The binder covered a largely helical surface of its target, a CdiI immunity protein domain-containing protein from Gammaproteobacteria. This surface combined aromatic and aliphatic side chains with a number of charged ones, most of them acidic. Nothing here was measured experimentally: the structures and the effects on binding were all predicted by computation.

Target sequence: MSRESELRDEFPILAYLLECWYYQGIWTEFKNDEEIWEKAFESAESHGLLAAFNESSTMLGRSETEIHEFIQLFSEANLNADVSYSKEWLYKLYHWLKSRCSGKVL

Starting minibinder, 73 residues: NEIEERIRARRREFHRAALRYILASKDKKDDDDDDDDDDAAIFSGSGSLSPEEIIEEAEERWKIFEKYLRANQ

Predicted starting complex, target first:
Amino acid sequence: MSRESELRDEFPILAYLLECWYYQGIWTEFKNDEEIWEKAFESAESHGLLAAFNESSTMLGRSETEIHEFIQLFSEANLNADVSYSKEWLYKLYHWLKSRCSGKVL
Amino acid sequence: NEIEERIRARRREFHRAALRYILASKDKKDDDDDDDDDDAAIFSGSGSLSPEEIIEEAEERWKIFEKYLRANQ
Repeated sequence: MSRESELRDEFPILAYLLECWYYQGIWTEFKNDEEIWEKAFESAESHGLLAAFNESSTMLGRSETEIHEFIQLFSEANLNADVSYSKEWLYKLYHWLKSRCSGKVL
Repeated sequence: NEIEERIRARRREFHRAALRYILASKDKKDDDDDDDDDDAAIFSGSGSLSPEEIIEEAEERWKIFEKYLRANQ
């Protein structure tokens, strides 16, 4: 099984979020990451939000290099090649999801 | 080119719909018993597909649809 396939099996929601939303022209549609996430998750049920949150929590436990590799594999837009930016992006997503999960009961 | 941009936009909408389906799915708990073949078979007709299996099926269906779109340009 390829590295990409293994990562997609473990992180399907994160991979798809990057593939479907983070394309070359994304910043002509949205102002910032939070607007993208509001749209991508607008119809999510509590289980879906929790699954996404758990994926982000798990990926944050990986090295900065592995986080960067994951984002580069699945983003069609370049989210900047800087390793520290990749981790910062994931950290922001993690906290955004955490606040959404805290406002909802399972 | 305009044709390629149009196809890319359709691909994005196609896969965004698949993600929305994944996020809105209740935990079906692998209810794989004899949940049945139904007309909602596009994404859920195979029973208890995992999110990654749904993504793989969506990729396969997109390839077929893309050929159709290009043939009708």

Binder helix 1 laid His15, Ala18, Leu19 and Ile22 against target Tyr16, while Arg16 met target Cys20 and Trp21, and Leu23 reached target Ile13 and Phe41. Binder helix 3 lay along target Arg8, Asp9, Pro12 and Tyr16. Each trial mutated the best binder so far, called the reference, and was ranked against it.

Trial 1 changed Leu23 to Ser and Glu52 to Asp, and ranked far worse. Leu23 had nestled among target Ile13, Phe41, Ala44 and Gly48, and Glu52 had rested on target Asp9. The variant could not be placed reliably on the target. A small, polar serine would probably leave that hydrophobic site underfilled, although the two mutations were not separated.

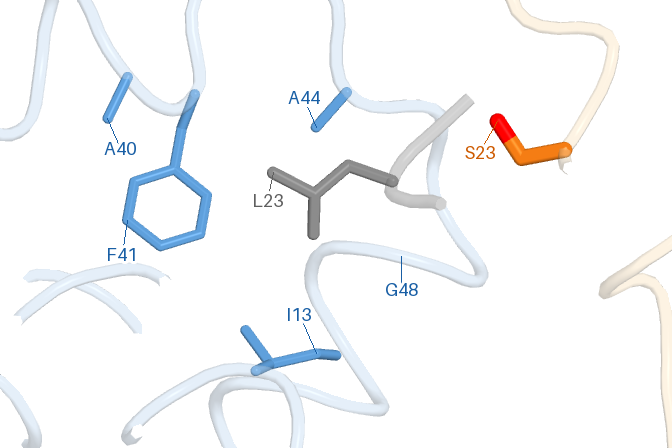
Binder Leu23 to Ser, with the old side chain in gray, the new one in orange, and target Ile13, Phe41 and Ala44 in blue. These views use one predicted model apiece and draw its polar contacts as dashes; the text goes by what most predictions agree on, which may be fewer bonds.

In trial 2, Glu52 to Lys and Ile55 to Ala, both in helix 3, ranked better and became part of the reference. Lys52 still leaned on target Asp9, plausibly a better neighbor for a base than for another acid. Ile55 had touched target Arg8, Pro12 and Tyr16; alanine kept Tyr16 and hydrogen bonded to it through the backbone. Elsewhere, binder Arg12 gained a salt bridge to target Glu76, while His15 lost its hydrogen bond to target Tyr16, so the gain may have involved a wider resettling.

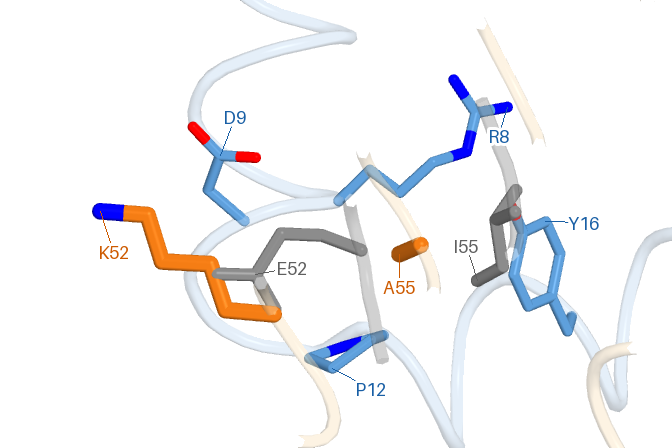
Ile55 to Ala and Glu52 to Lys, with target Arg8, Asp9, Pro12 and Tyr16.

Trial 3 combined Arg12 to Tyr, Ala24 to Leu and Ala55 to Leu, and ranked much worse. Arg12 had lain against target Cys20 and Tyr23 and paired with Glu76, while loop residue Ala24 had only grazed target Ser43 and Glu45. No dependable complex emerged. Losing the charge or crowding the loop could have been responsible, as could leucine fitting poorly beside target Tyr16.

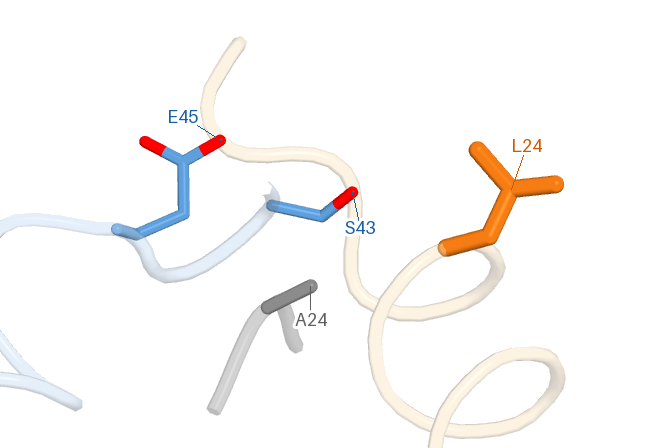
Ala24 to Leu beside target Ser43 and Glu45.

With Arg16 to Tyr and Glu59 to Lys, trial 4 ranked far worse. Arg16 had hydrogen bonded to the backbone of target Cys20 and packed against Trp21. Glu59, in helix 3, had formed a salt bridge with target Arg8 and a hydrogen bond with target Tyr16. The new arrangement was uncertain, but lysine would be expected to repel Arg8, and a rigid ring would poorly mimic arginine's flexible reach.

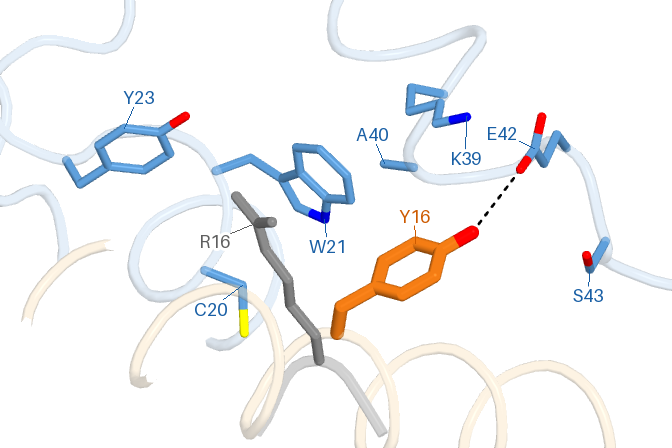
Arg16 to Tyr near target Cys20, Trp21 and Tyr23.

Trial 5, His15 to Trp with Leu23 to Phe, also ranked far worse. His15 had sat against target Tyr16, and Leu23 in the hydrophobic site by target Ile13 and Phe41. Both replacements were bulkier, which suggested crowding, but without a trustworthy model of the complex neither could be singled out.

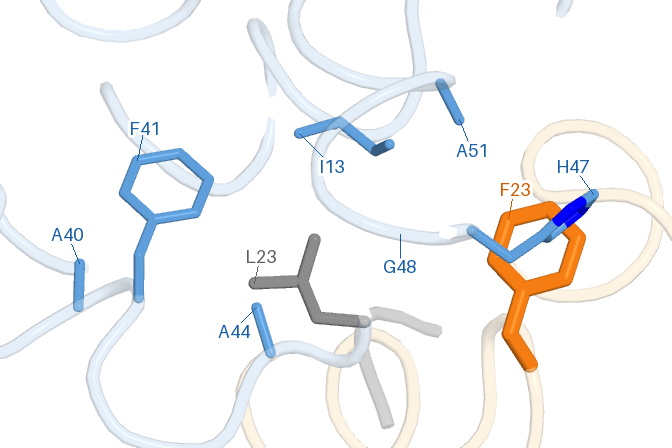
Leu23 to Phe among target Ile13, Phe41, Ala44 and Gly48.

Arg11 to Lys and Arg16 to Asp made up trial 6, which ranked much worse. Arg11 had paired with target Glu19 while lying near target Arg8, and lysine preserved its charge. Aspartate at binder position 16 was the more drastic change, negative and probably too short to reach target Cys20 and Trp21. The variant's own contacts could not be established.

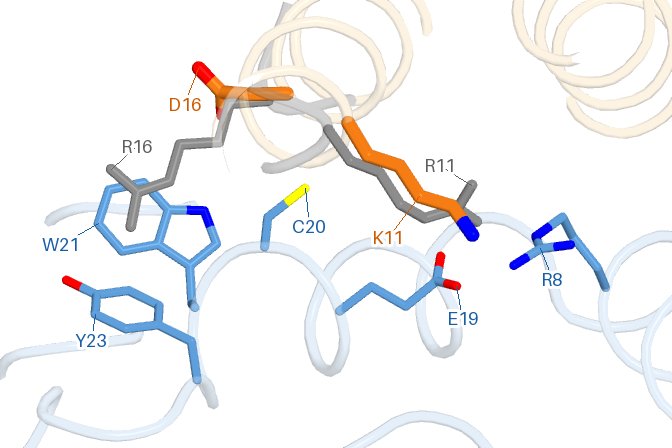
Arg16 to Asp and Arg11 to Lys, with target Arg8, Glu19, Cys20 and Trp21.

Trial 7 mutated Arg16 to Val, Arg20 to Leu and Leu23 to Arg, all in helix 1, and ranked far worse. Arg20 had held no lasting contact, so the other two were likelier reasons why no convincing binding mode appeared. Valine's side chain could not hydrogen bond to the backbone of target Cys20, and Arg23 would bring a charge into the nonpolar site by target Phe41.

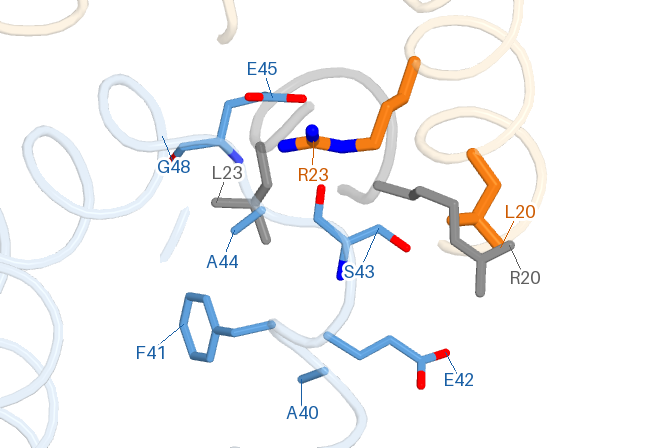
Leu23 to Arg and Arg20 to Leu near target Phe41, Ser43 and Ala44.

In trial 8, Arg20 to Gln and Leu23 to Met gave a design that ranked far worse. Its position on the target was unresolved. Since Arg20 had no stable partner and methionine remained hydrophobic, the contacts did not readily explain so large a loss. Perhaps leucine's branched shape mattered between target Ile13 and Phe41.

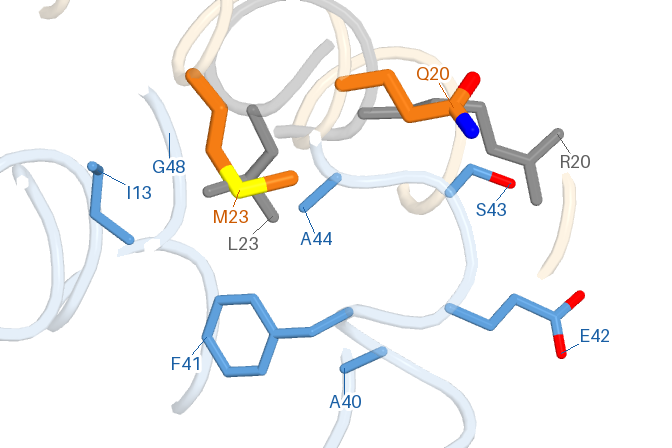
Leu23 to Met and Arg20 to Gln near target Ile13, Phe41 and Ser43.

Trial 9 introduced Glu56 to Arg and Lys63 to Arg in helix 3; it ranked better and became the reference. Glu56 had placed a negative charge close to target Asp9, and arginine turned that encounter into a salt bridge. Binder position 63 had no persistent contact before or after, making the charge reversal the likelier source of the gain, though it was not tested alone.

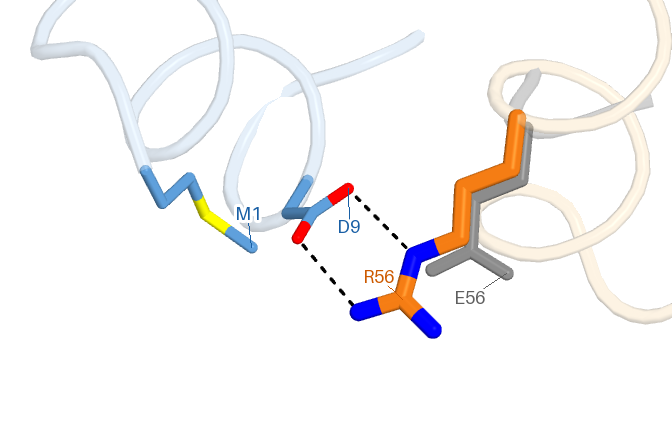
Glu56 to Arg with target Met1 and Asp9.

Arg12 to Asn and Lys52 to Ile, in trial 10, ranked much worse. Arg12 had stretched across target Cys20 and Tyr23, which the shorter asparagine would struggle to do, and isoleucine removed a positive charge beside target Asp9. Either loss might explain why the variant found no reliable placement.

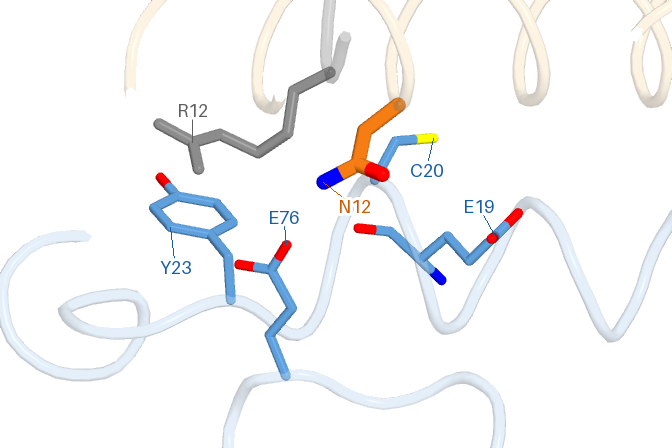
Arg12 to Asn near target Cys20, Tyr23 and Glu76.

Trial 11 changed Ser25 to Arg, Lys29 to Asp and Lys52 to Leu, and ranked worse. In the binder's loop, Arg25 just brushed target His47 where serine had made no lasting contact, and position 29 stayed uninvolved. Leu52 packed against target Asp9 as lysine had. With packing so little altered, the cost may have been electrostatic, since two lysines were removed from a binder facing an acidic target.

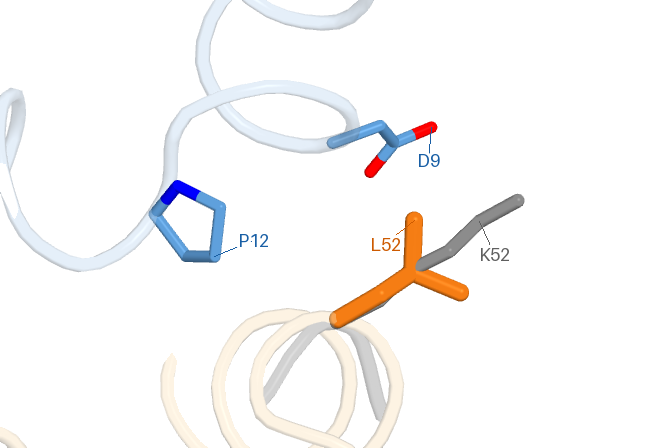
Lys52 to Leu beside target Asp9 and Pro12.

When trial 12 mutated Arg16 to Glu and Glu59 to Ile, the design ranked far worse. No credible complex was obtained. Glutamate could not donate arginine's hydrogen bond to the backbone of target Cys20, and isoleucine could neither pair with target Arg8 nor hydrogen bond to target Tyr16. Both helices therefore probably lost a polar anchor.

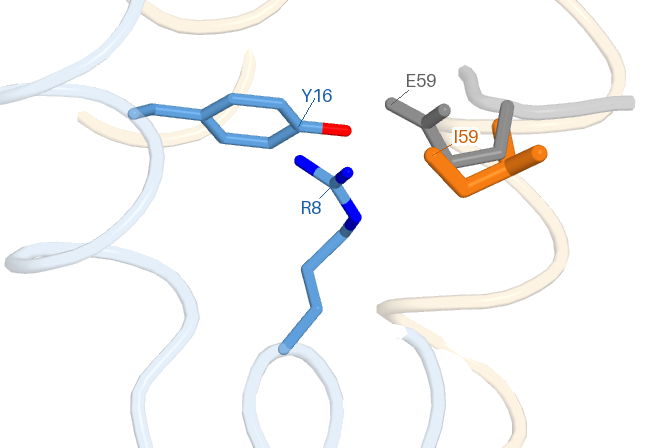
Glu59 to Ile with target Arg8 and Tyr16.

Trial 13 paired His15 to Trp with Ser25 to Arg and ranked much worse. The binder again lacked a well-defined position. Arg25 had been compatible with a defined complex in trial 11, whereas neither design carrying Trp15 had produced one. Suspicion thus fell on tryptophan, perhaps too large for histidine's place against target Tyr16.

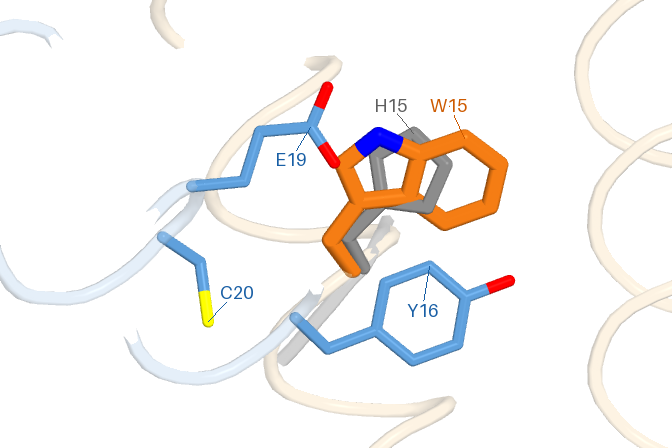
His15 to Trp near target Tyr16, Glu19 and Cys20.

In trial 14, Ala24 to Gly, Ser25 to Val and Ala58 to Thr together ranked better, and all were carried forward. Val25 gave the loop a contact with target Ser43 that serine had lacked, while Gly24 only skimmed target Glu45 and His47. In helix 3, Thr58 packed against target Tyr16, which alanine had scarcely reached. Modest branched side chains seemed to fill gaps at the edge of the interface, though their separate contributions were unknown.

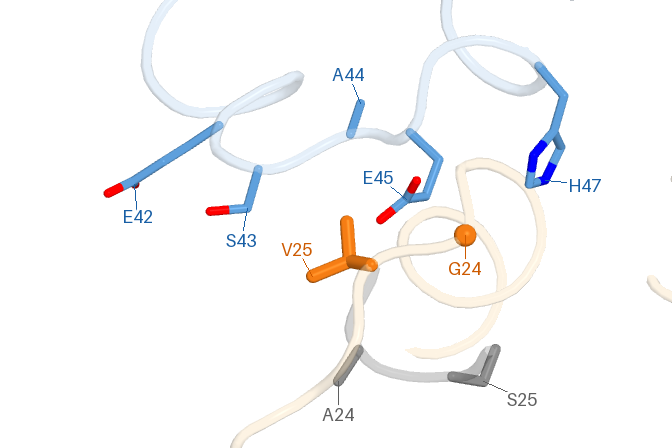
Ser25 to Val and Ala24 to Gly beside target Ser43, Glu45 and His47.

Trial 15, Arg12 to Glu with Arg56 to Gln, ranked far worse. These arginines had formed salt bridges with target Glu76 and Asp9, respectively. The variant's geometry was too uncertain to interpret, but glutamate would presumably turn the first attraction into repulsion, and neutral glutamine would forfeit the second.

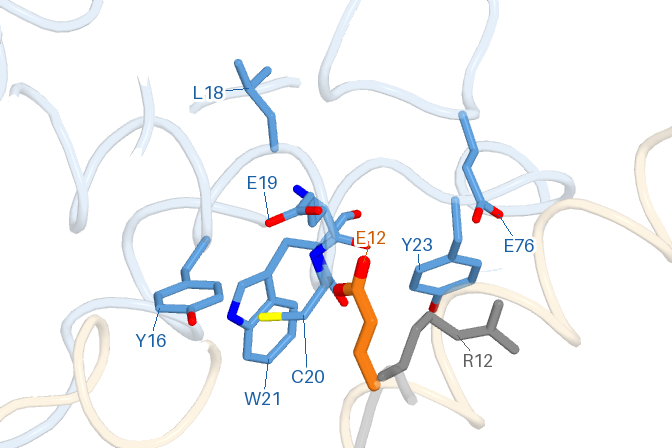
Arg12 to Glu near target Glu19, Cys20, Tyr23 and Glu76.

Leu19 to Ala and Glu59 to Lys came together in trial 16 and ranked much worse. Leu19 had covered target Ile13 and Tyr16, a nonpolar patch that alanine would probably leave partly bare. Lys59, as in trial 4, put a positive charge where an acid had paired with target Arg8. With no dependable structure, the two effects could not be told apart.

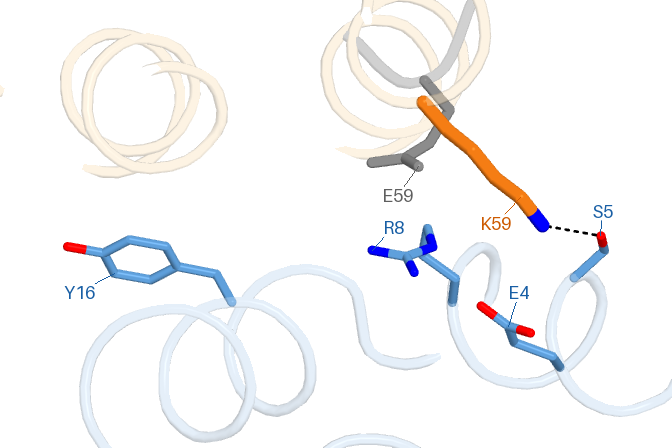
Glu59 to Lys near target Arg8 and Tyr16.

Trial 17 changed His15 to Lys and Ile22 to Met, ranked better and supplied the new reference. Lys15 kept the packing against target Tyr16 and formed a salt bridge with target Glu19, which histidine had merely touched, although it also came near the like charge of target Arg8. Met22 retained target Ile13 and Tyr16 and extended to Pro12. Meanwhile, binder Arg11 left target Arg8 and Glu19 to pair with Glu76, and binder Pro51 settled onto target Pro12 and Ile13. Better charge pairing and broader packing may both have helped.

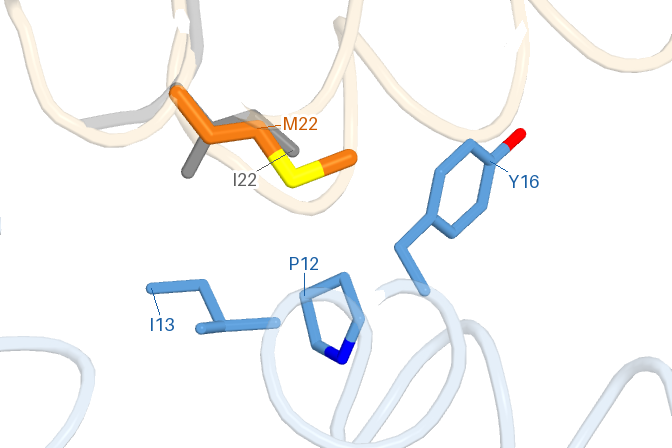
Ile22 to Met with target Pro12, Ile13 and Tyr16.

With Asp31 to Gln and Asp38 to Leu, trial 18 ranked about the same, and the reference was kept. These binder positions, in the loop and helix 2 respectively, had no sustained contact with the target before or after, which probably explained the indifference.

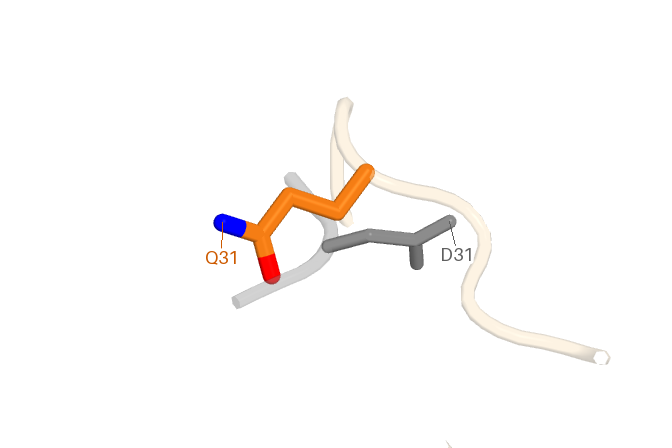
Asp31 to Gln, with no target residue near enough to be drawn.

Trial 19 combined Leu23 to Phe with Arg56 to Lys and ranked worse. Phe23 kept leucine's packing against target Ile13, Phe41, Ala44 and Gly48 and its backbone hydrogen bond to Glu45, and Lys56 still paired with target Asp9. The contacts therefore did not explain the loss. They did show that phenylalanine could be accommodated, adding to the suspicion that Trp15 had been the main problem in trial 5.

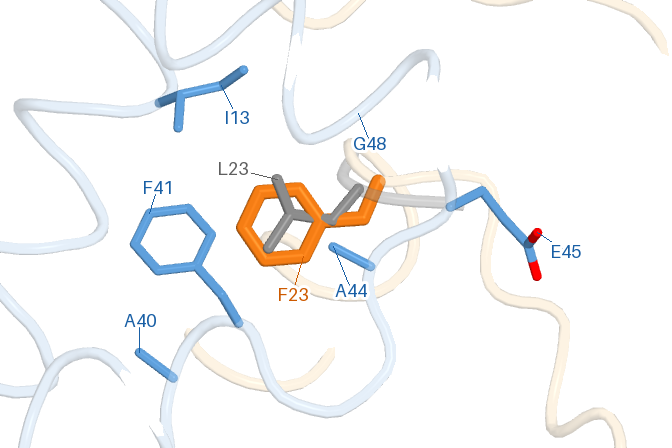
Leu23 to Phe among target Ile13, Phe41, Ala44, Glu45 and Gly48.

The best design overall came from trial 17. It ranked far better than the start and had a confidently predicted interface. It carried His15 to Lys, Ile22 to Met, Ala24 to Gly, Ser25 to Val, Glu52 to Lys, Ile55 to Ala, Glu56 to Arg, Ala58 to Thr and Lys63 to Arg.

Final sequence: NEIEERIRARRREFKRAALRYMLGVKDKKDDDDDDDDDDAAIFSGSGSLSPKEIARETEERWRIFEKYLRANQ

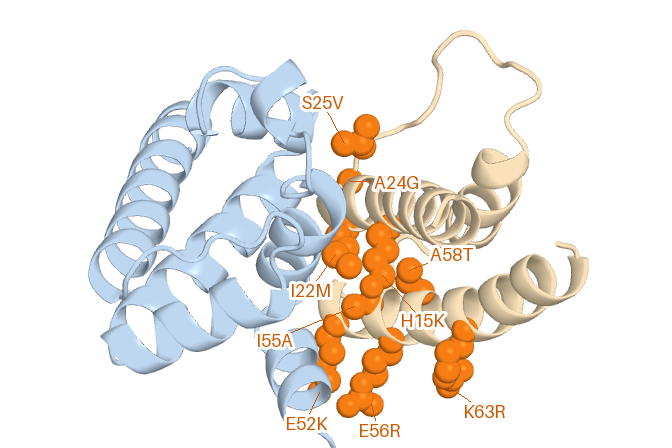
The final complex, with the target in pale blue, the binder in pale orange and the side chains that differ from the start as orange spheres.

The predictions favored a binder that enclosed target Tyr16 and covered neighboring Pro12 and Ile13, using aliphatic or flexible nonpolar side chains at Leu19 and Met22 and small ones at Ala18, Ala55 and Thr58. Leucine was preferred at binder position 23, in the site by target Phe41, with a compact Val25 nearby against target Ser43. Around this core they favored complementary charges: binder Arg11 toward target Glu76, Lys15 toward target Glu19, Lys52 and Arg56 toward target Asp9, and an acid, Glu59, toward target Arg8. Long arginines at binder positions 12 and 16 covered target Cys20, Trp21 and Tyr23.

Because mutations always came in groups, each preference remained an inference. Within that limit, the predictions argued against replacing binder Arg12, Arg16, Leu23 or Glu59, shrinking Leu19, placing tryptophan at position 15, or removing the positive charges that faced target Asp9.